# What Makes a Nanobody Better Against an Hpt Domain-Containing Protein

The target is an Hpt domain-containing protein from Lachnospiraceae, and the binder is a nanobody; residues in both are numbered sequentially along the chains shown.

Target sequence: MTEEMKRELEQAGIRTEQALERFMGNEMLLERFLKKFLDDPNYGKLMKAMEEGDPKRAFEAAHTLKGVAGNLSMEPLMDAAGRITEALRKDRWEEAEALKPRIRAVYEETAGALKRIF

Starting nanobody sequence: QVQLVESGGGLVQAGGSLRLSCAASGRTSSIFLMGWFRQAPGKEREIVGAIMWNNGLTYYADSVRGRVTISRDYAQNTVYLQMNSLKPEDTAVYYCAALSLDKPGATLKAGSYAYWGQGTQVTVSS

Predicted complex (target, then binder):
Amino acid sequence: MTEEMKRELEQAGIRTEQALERFMGNEMLLERFLKKFLDDPNYGKLMKAMEEGDPKRAFEAAHTLKGVAGNLSMEPLMDAAGRITEALRKDRWEEAEALKPRIRAVYEETAGALKRIF
Amino acid sequence: QVQLVESGGGLVQAGGSLRLSCAASGRTSSIFLMGWFRQAPGKEREIVGAIMWNNGLTYYADSVRGRVTISRDYAQNTVYLQMNSLKPEDTAVYYCAALSLDKPGATLKAGSYAYWGQGTQVTVSS
Repeated sequence: MTEEMKRELEQAGIRTEQALERFMGNEMLLERFLKKFLDDPNYGKLMKAMEEGDPKRAFEAAHTLKGVAGNLSMEPLMDAAGRITEALRKDRWEEAEALKPRIRAVYEETAGALKRIF
Repeated sequence: QVQLVESGGGLVQAGGSLRLSCAASGRTSSIFLMGWFRQAPGKEREIVGAIMWNNGLTYYADSVRGRVTISRDYAQNTVYLQMNSLKPEDTAVYYCAALSLDKPGATLKAGSYAYWGQGTQVTVSS
């Protein structure tokens, strides 16, 4: 992993030093997990569940997306998904709906950076 | 909670093969990684490999790379460890473990895994 790649990941909110620690310093393994995140279905599942008005599926997708983001040190995405998760846990659907623009922006920034790098 | 049950251990001659199974039940949607660990007598527990629960991405430790394969049966929530070309050094208790989505941690360290099976003995004789 180059210094330029690390800088670009950091600009997108991915904590590369922390992520490397989670992977025991294995840069190639971290890169494989980050690239594979582009295939993670949970953002799409979340958006679809919210469009269909299905709080149970929205909660499951948001909670899973939060956990995946957390394990990859994607802090803004983990935070955005976490806020939706908590709103849905408390049955506050309108609060969760109001959070959609934020998670969309954060996801697009995170995924955009990964697409440029990988 | 997640429950894990290993099977498939036993005695095998050097150069032989074994397939271990790990059946997962309970709240399996909370799993991020399934890991296979082993502990030889007098040694610390070490990772053998791992598979990402949702997408099948695999990792293998250098000591076993090229000799093992991890795969998943999605219909049965079961993960397999196929071991080939076994050596006496592979003698150990083998454990499956699950890293939870709820508690991010070091993906290759046993201490980060929240759920563990009982272990299954693999003995490789000369």

The structures and binding outcomes here are all computed, not measured, and only experiments could confirm them.

## Leu33Ile

Start with a small change in the first binding loop, CDR1. Claim: the Leu33Ile variant and the starting nanobody, our first working design, bind the target about equally. True or false?

False; the variant is predicted to bind worse. Leu33 packs against the target's Phe33, and Ile33 still does. What disappears is a neighbor's contact: the binder's Phe32 no longer packs on that same target phenylalanine. Leucine and isoleucine are equally nonpolar and similar in size, so the cost probably comes from their different shapes. Leu33 stays.

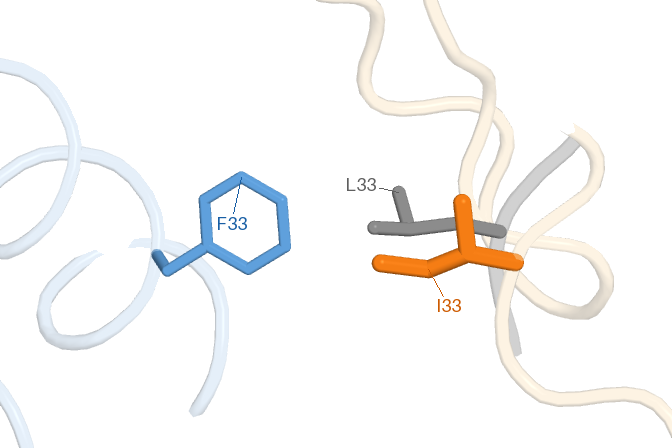
Leu33Ile beside the target's Phe33, with the old side chain in gray, the new one in orange and the target in blue. Here and below, any dashes link polar atoms that lie close in one sampled model; only those that persist from model to model count as bonds in the text.

## Lys109Thr

Now move to CDR3, the long third loop. How would you rate Lys109Thr as a modification to the nanobody's binding?

Neutral, most likely. Lys109 lies against the target's Met24, and the shorter Thr109 makes only marginal contact with it. Losing most of that contact changes little in the prediction, which suggests that the lysine was contributing little to begin with. With no gain to keep, the working design retains Lys109.

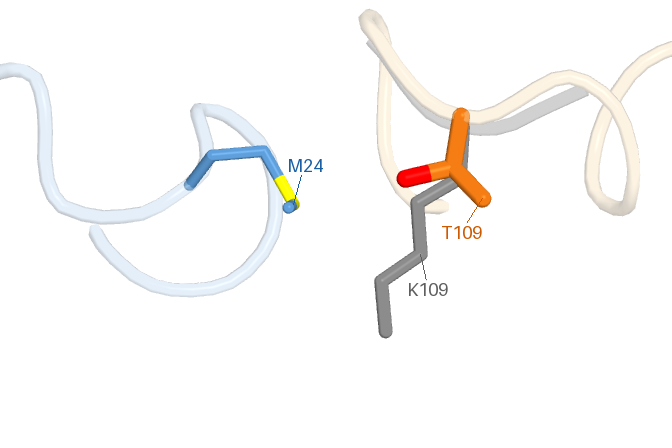
Lys109Thr and the target's Met24.

## Leu57Lys

In CDR2, the second loop, a nonpolar residue becomes a charged one. True or false: with Leu57Lys, the nanobody no longer binds the target as well as the working design?

True; it is predicted to bind far less well. Leu57 packs on the target's Arg32, Phe33 and Lys36. The model does not place Lys57 reliably, so its new contacts cannot be read. Charge offers a likely reason: the mutation sets a positive side chain near two target residues that are also positive, where leucine can rest against their carbon chains without repulsion. Leu57 is kept.

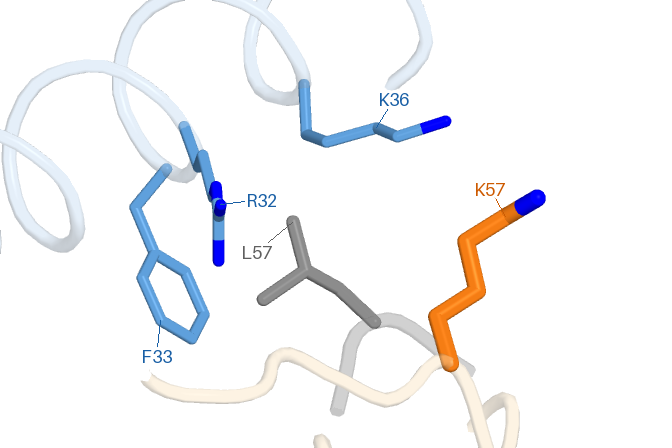
Leu57Lys near the target's Arg32, Phe33 and Lys36.

## Phe32Asn/Asn55Glu

Two mutations arrive together, one in CDR1 and one in CDR2. Claim: the Phe32Asn/Asn55Glu variant and the working design bind the target about equally. True or false?

False; the variant is predicted to bind worse. Phe32 packs on the target's Phe33, Val68 and Asn71, while Asn32 keeps only Phe33. At the other site, Asn55 packs on the target's Lys36, and Glu55 forms a salt bridge with it.

The whole pose also shifts. Met52 gains contacts with Leu29 and Arg32, and Leu57 gains Met28 but gives up Phe33 and Lys36. The hydrogen bond from Thr58's backbone to Arg32 is lost. The new salt bridge apparently does not make up for these losses, though the pair cannot tell us how much each mutation matters. Neither is carried forward.

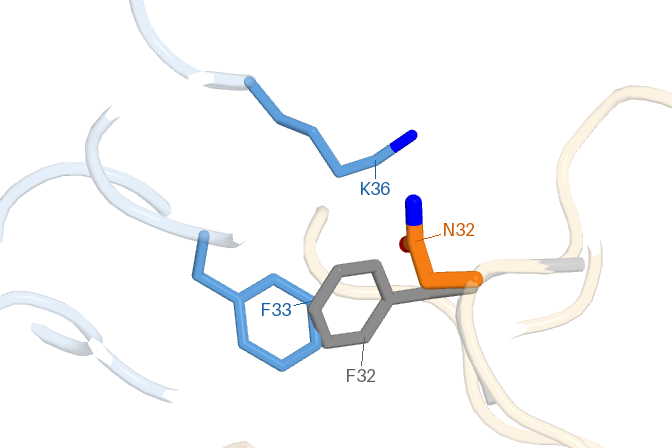
Phe32Asn near the target's Phe33 and Lys36, with the old binder laid onto the new pose.

## Asn55Thr

Position 55 comes up again, this time alone. How would you rate Asn55Thr as a modification to the nanobody's binding?

Beneficial, most likely. Asn55 packs on the target's Lys36, and so does Thr55, so the listed contact is unchanged and does not account for the gain. One possibility is that threonine's methyl group suits the carbon chain of the lysine better than asparagine's more polar amide does. Asn55Thr joins the working design.

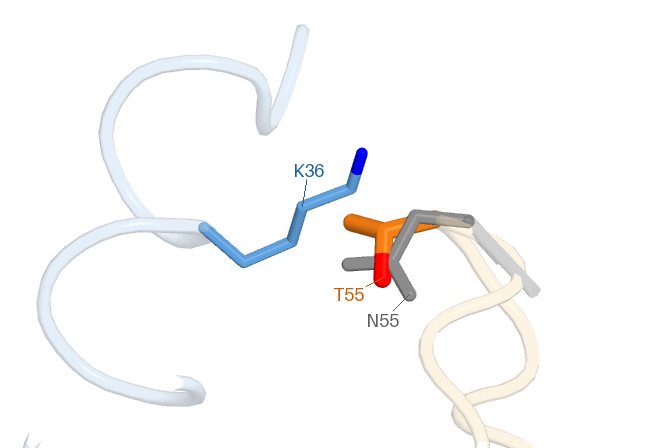
Asn55Thr against the target's Lys36.

## Arg27Tyr/Leu101Trp

This pair joins a CDR1 mutation to one in CDR3. True or false: with Arg27Tyr/Leu101Trp, the nanobody no longer binds the target as well as the working design?

True; it is predicted to bind far less well. Arg27 hydrogen-bonds to the target's His63, but Tyr27 hardly meets it. Leu101 packs on Thr64, Gly67 and Val68. Trp101 keeps the first two, trades Val68 for His63, and gains a hydrogen bond from its backbone to Asn71.

Nearby, Asp102 loses its hydrogen bond to His63, and Pro104 loses its packing on Gly70. A large tryptophan may crowd this area, but the two mutations came together and the blame cannot be divided. The working design keeps Arg27 and Leu101.

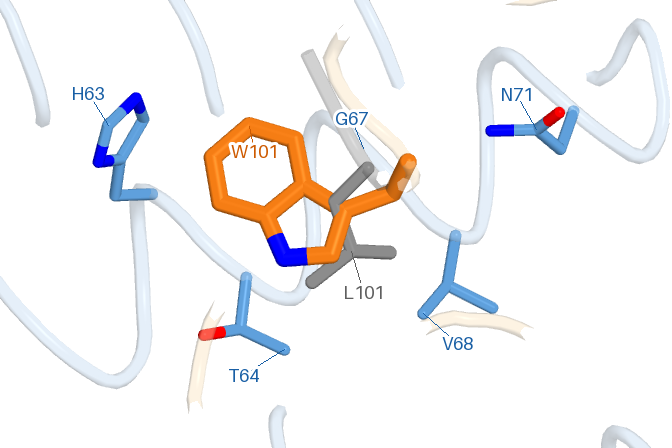
Leu101Trp among the target's His63, Thr64, Gly67, Val68 and Asn71.

## Leu108Phe

Back to a single CDR3 mutation, and a larger side chain. Claim: the Leu108Phe variant and the working design bind the target about equally. True or false?

False; the variant is predicted to bind worse. Leu108 packs on the target's Met24 and Leu29. Phe108 keeps both and adds Phe23 and Phe33, so by contacts alone it ought to look better. The contacts do not explain the result; perhaps the bulkier ring fits at a cost they do not show. Leu108 remains.

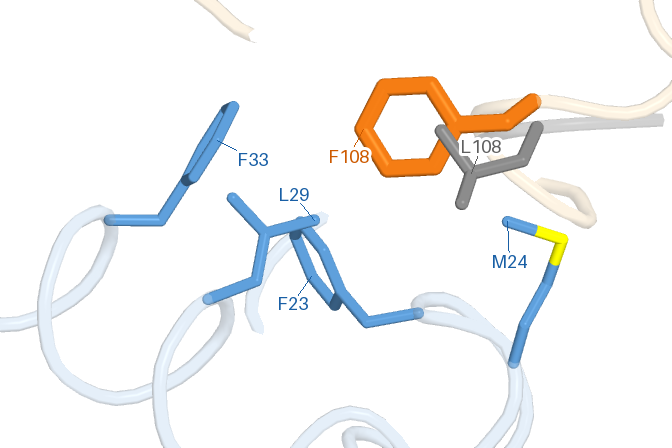
Leu108Phe near the target's Phe23, Met24, Leu29 and Phe33.

## Thr107Ile

One position earlier in CDR3, a hydroxyl-bearing side chain gives way to a purely hydrocarbon one. How would you rate Thr107Ile as a modification to the nanobody's binding?

Beneficial, most likely. Thr107 pairs with the target's Arg22 backbone to backbone, adds a hydrogen bond from its side chain to the Arg22 backbone, and packs on Phe23. Ile107 gives up the side-chain bond, keeps the backbone one, and packs on both Phe23 and Phe33.

Around it, Leu101 gains a backbone hydrogen bond to Asn71, and Pro104 exchanges Gly70 for Arg22. The likely reason for the gain is that a larger, nonpolar side chain suits the two target phenylalanines. Thr107Ile is carried forward.

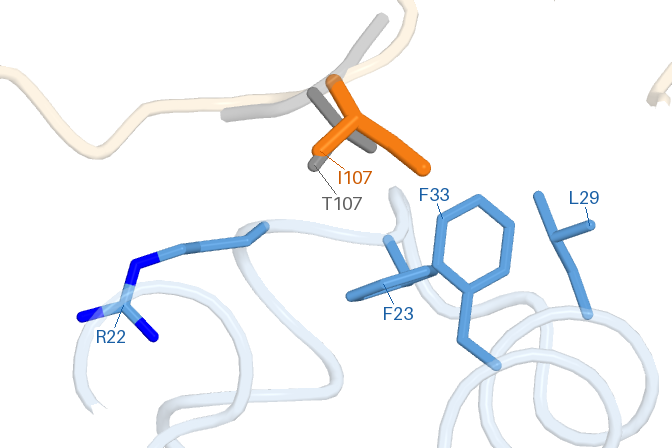
Thr107Ile with the target's Arg22, Phe23, Leu29 and Phe33.

## Asn54Ile/Ser100Ala

Here a CDR2 mutation comes with one in CDR3. True or false: with Asn54Ile/Ser100Ala, the nanobody no longer binds the target as well as the working design?

False; it is predicted to bind better now. Asn54 hydrogen-bonds to the target's Asp40, whereas Ile54 packs on Pro41. Ser100 only grazes Asn71, and Ala100 does the same. Asp102 loses its hydrogen bond to His63, evidently without cancelling the gain.

The visible change is at position 54, where a nonpolar side chain now meets a nonpolar proline. That may be the source of the improvement, but Ser100Ala was never tried apart from it. Both mutations enter the working design.

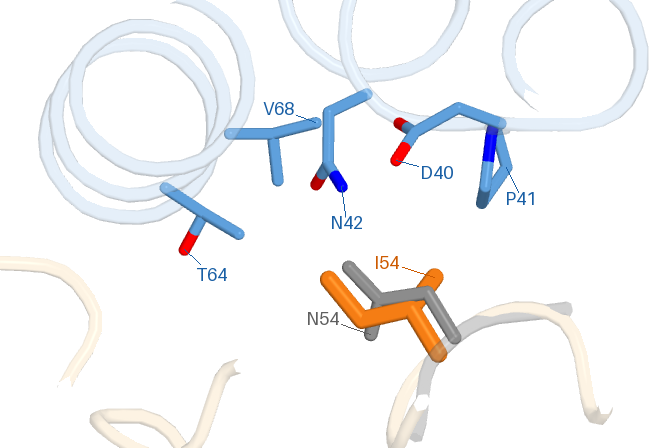
Asn54Ile near the target's Asp40, Pro41, Asn42, Thr64 and Val68.

## Lys109Ile

Lys109 is tested again, now with a nonpolar replacement. Claim: the Lys109Ile variant and the working design bind the target about equally. True or false?

True, about equally, as far as the prediction can tell. Lys109 packs on the target's Met24, and Ile109 does too. Neither this swap nor the earlier one to threonine shifts the predicted binding much, so the position seems tolerant of changes in both size and charge. Lys109 stays in place.

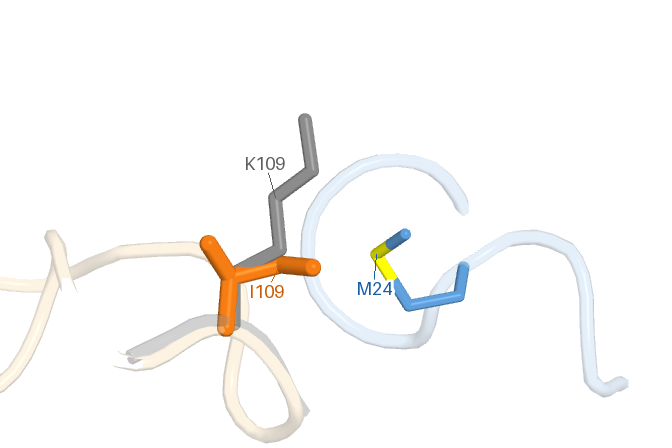
Lys109Ile and the target's Met24.

## Ile107Asn

The isoleucine adopted at position 107 is now replaced by a polar residue. How would you rate Ile107Asn as a modification to the nanobody's binding?

Harmful, most likely, and by a large margin. In the working design, Ile107 packs on the target's Phe23, Leu29 and Phe33 and keeps its backbone pairing with Arg22. Asn107 cannot be placed with confidence, so its own contacts are unknown. A polar amide is probably a poor match for three nonpolar neighbors, in keeping with the earlier gain from threonine to isoleucine. Ile107 is retained.

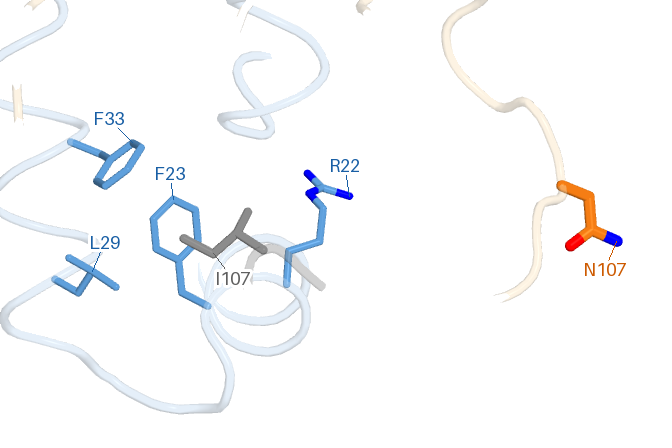
Ile107Asn near the target's Arg22, Phe23, Leu29 and Phe33, with the variant laid onto the earlier design's pose.

## Leu101Phe

Next, an aromatic ring at position 101, with nothing else changed. True or false: with Leu101Phe, the nanobody no longer binds the target as well as the working design?

True; it is predicted to bind far less well. Yet Phe101 has the same listed contacts as Leu101: packing on the target's Thr64, Gly67 and Val68, and a backbone hydrogen bond to Asn71. The contacts therefore cannot explain so large a drop. Phenylalanine's greater size is one candidate, if the space here is tight. Leu101 stays.

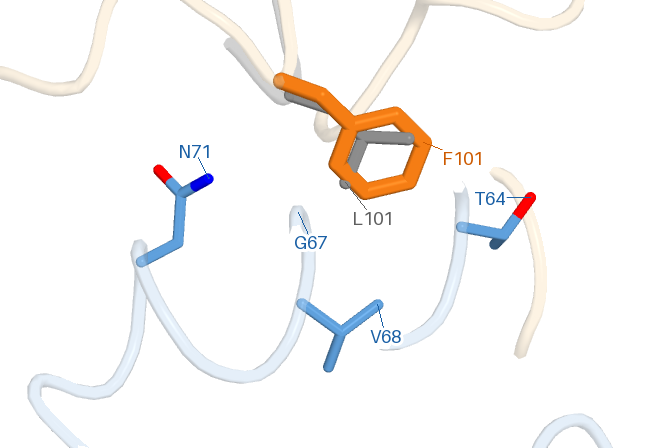
Leu101Phe with the target's Thr64, Gly67, Val68 and Asn71.

## Phe32Tyr/Gly105Glu

One mutation adds a hydroxyl group in CDR1; the other adds a negative charge in CDR3. Claim: the Phe32Tyr/Gly105Glu variant and the working design bind the target about equally. True or false?

False; the variant is predicted to bind far worse. Phe32 packs on the target's Phe33 and Asn71, and Tyr32 keeps both while adding Val68. Gly105 sits at the edge of Arg22; Glu105 does as well, and also grazes Asn71. The one listed loss is Thr55's packing on Asp40. That hardly accounts for the size of the drop, and the pair leaves open which mutation is responsible. Phe32 and Gly105 both remain.

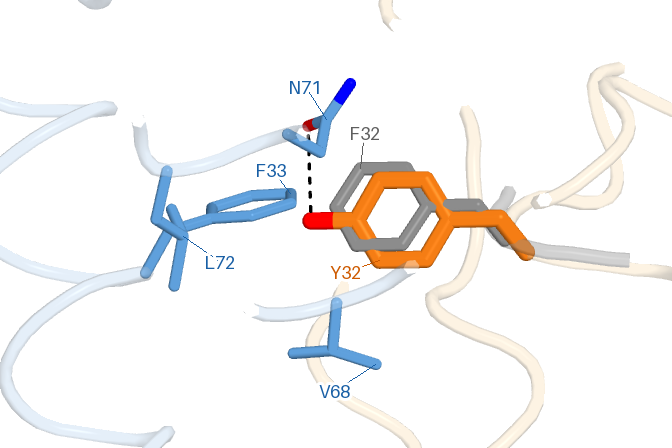
Phe32Tyr near the target's Phe33, Val68, Asn71 and Leu72.

## Leu108Gly

Position 108 now loses its side chain almost entirely. How would you rate Leu108Gly as a modification to the nanobody's binding?

Neutral, most likely. In the working design, Leu108 packs only on the target's Met24, and Gly108 scarcely reaches it. Tyr59 and Ile107 both gain packing on Met24, while Ile107 loses Phe33 and Lys109 loses Met24. The neighbors' new contacts may offset what is lost. The working design keeps Leu108.

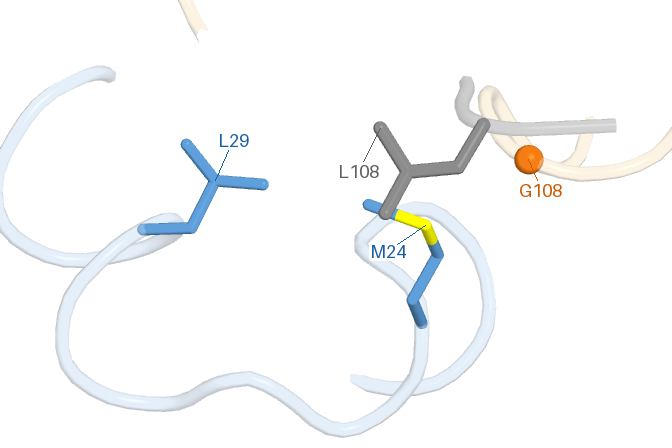
Leu108Gly with the target's Met24 and Leu29.

## Leu101Arg

Position 101 returns once more, with a long, charged side chain. True or false: with Leu101Arg, the nanobody no longer binds the target as well as the working design?

True; it is predicted to bind far less well. Leu101 packs on the target's Thr64, Gly67 and Val68 and makes its backbone hydrogen bond to Asn71. The model gives no dependable position for Arg101, so what replaces those contacts is unclear. A positive charge is probably unwelcome where a compact, nonpolar side chain had settled. Leu101 is kept.

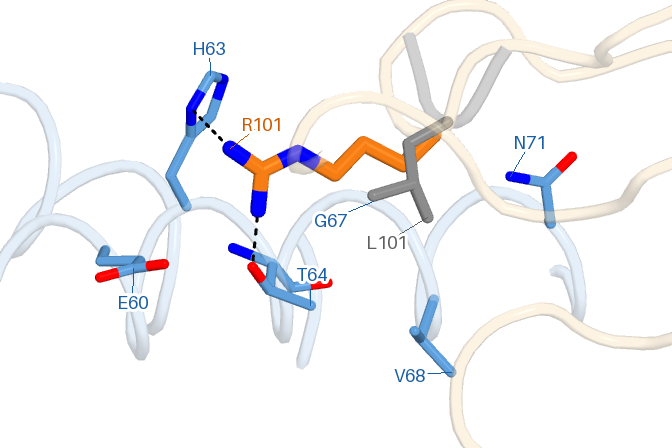
Leu101Arg near the target's Glu60, His63, Thr64, Gly67, Val68 and Asn71.

## Leu57Trp/Ala106Glu

This pair puts a large aromatic residue in CDR2 and an acidic one in CDR3. Claim: the Leu57Trp/Ala106Glu variant and the working design bind the target about equally. True or false?

False; the variant is predicted to bind far worse. Leu57 packs on the target's Arg32, Phe33 and Lys36, while Ala106 only skims Arg22 and Met24. Neither replacement is placed with confidence, so the contacts cannot show what went wrong. Tryptophan's bulk may be part of it, but the mutations were not separated. Neither is adopted.

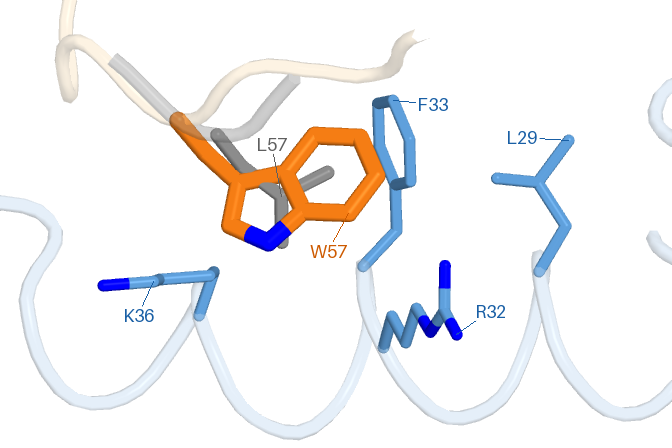
Leu57Trp near the target's Leu29, Arg32, Phe33 and Lys36.

## The Final Design

The best design overall is the one reached with Asn54Ile/Ser100Ala, which also carries Asn55Thr and Thr107Ile. It is predicted to bind far better than the starting nanobody.

Final nanobody sequence: QVQLVESGGGLVQAGGSLRLSCAASGRTSSIFLMGWFRQAPGKEREIVGAIMWITGLTYYADSVRGRVTISRDYAQNTVYLQMNSLKPEDTAVYYCAALALDKPGAILKAGSYAYWGQGTQVTVSS

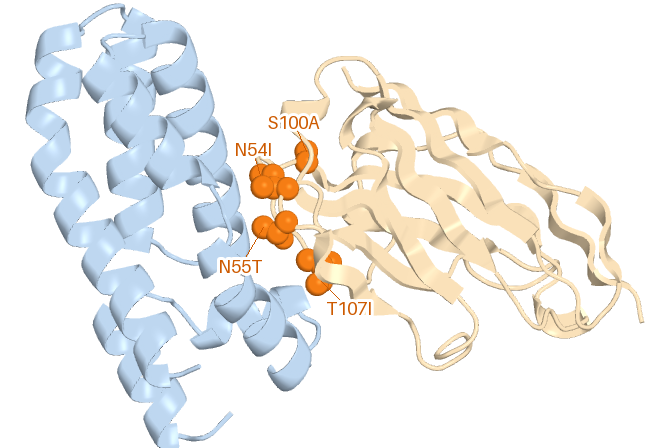
The whole final complex, with the target in pale blue, the binder in pale orange, and the side chains that differ from the start as orange spheres.

## What This Target Wants from a Binder

The predictions favor a nonpolar core built around the target's Phe33. Position 107 wants a nonpolar side chain: isoleucine is predicted to beat threonine, and asparagine does far worse. Position 101 wants leucine. Phenylalanine and arginine are each strongly disfavored there, and tryptophan fared badly too, though alongside another mutation.

Leucine is also the best choice seen at position 57, where lysine is a clear thing to avoid; the case against tryptophan is less certain, since it came in a pair. At position 33, leucine is favored over isoleucine. Phe32 is worth keeping, but both of its replacements were tested with a second mutation, so its own importance remains unproven.

Along the CDR2 edge, threonine at position 55 is favored beside Lys36. Isoleucine at 54, facing Pro41, is promising, with the credit still shared with alanine at 100. Positions 108 and 109 look more forgiving: 109 accepts threonine or isoleucine, and 108 accepts glycine, but phenylalanine at 108 is disfavored.

The broader lesson is to match polarity first, then be wary of bulk. Extra contacts did not guarantee stronger predicted binding, and unchanged contacts did not guarantee that it was preserved.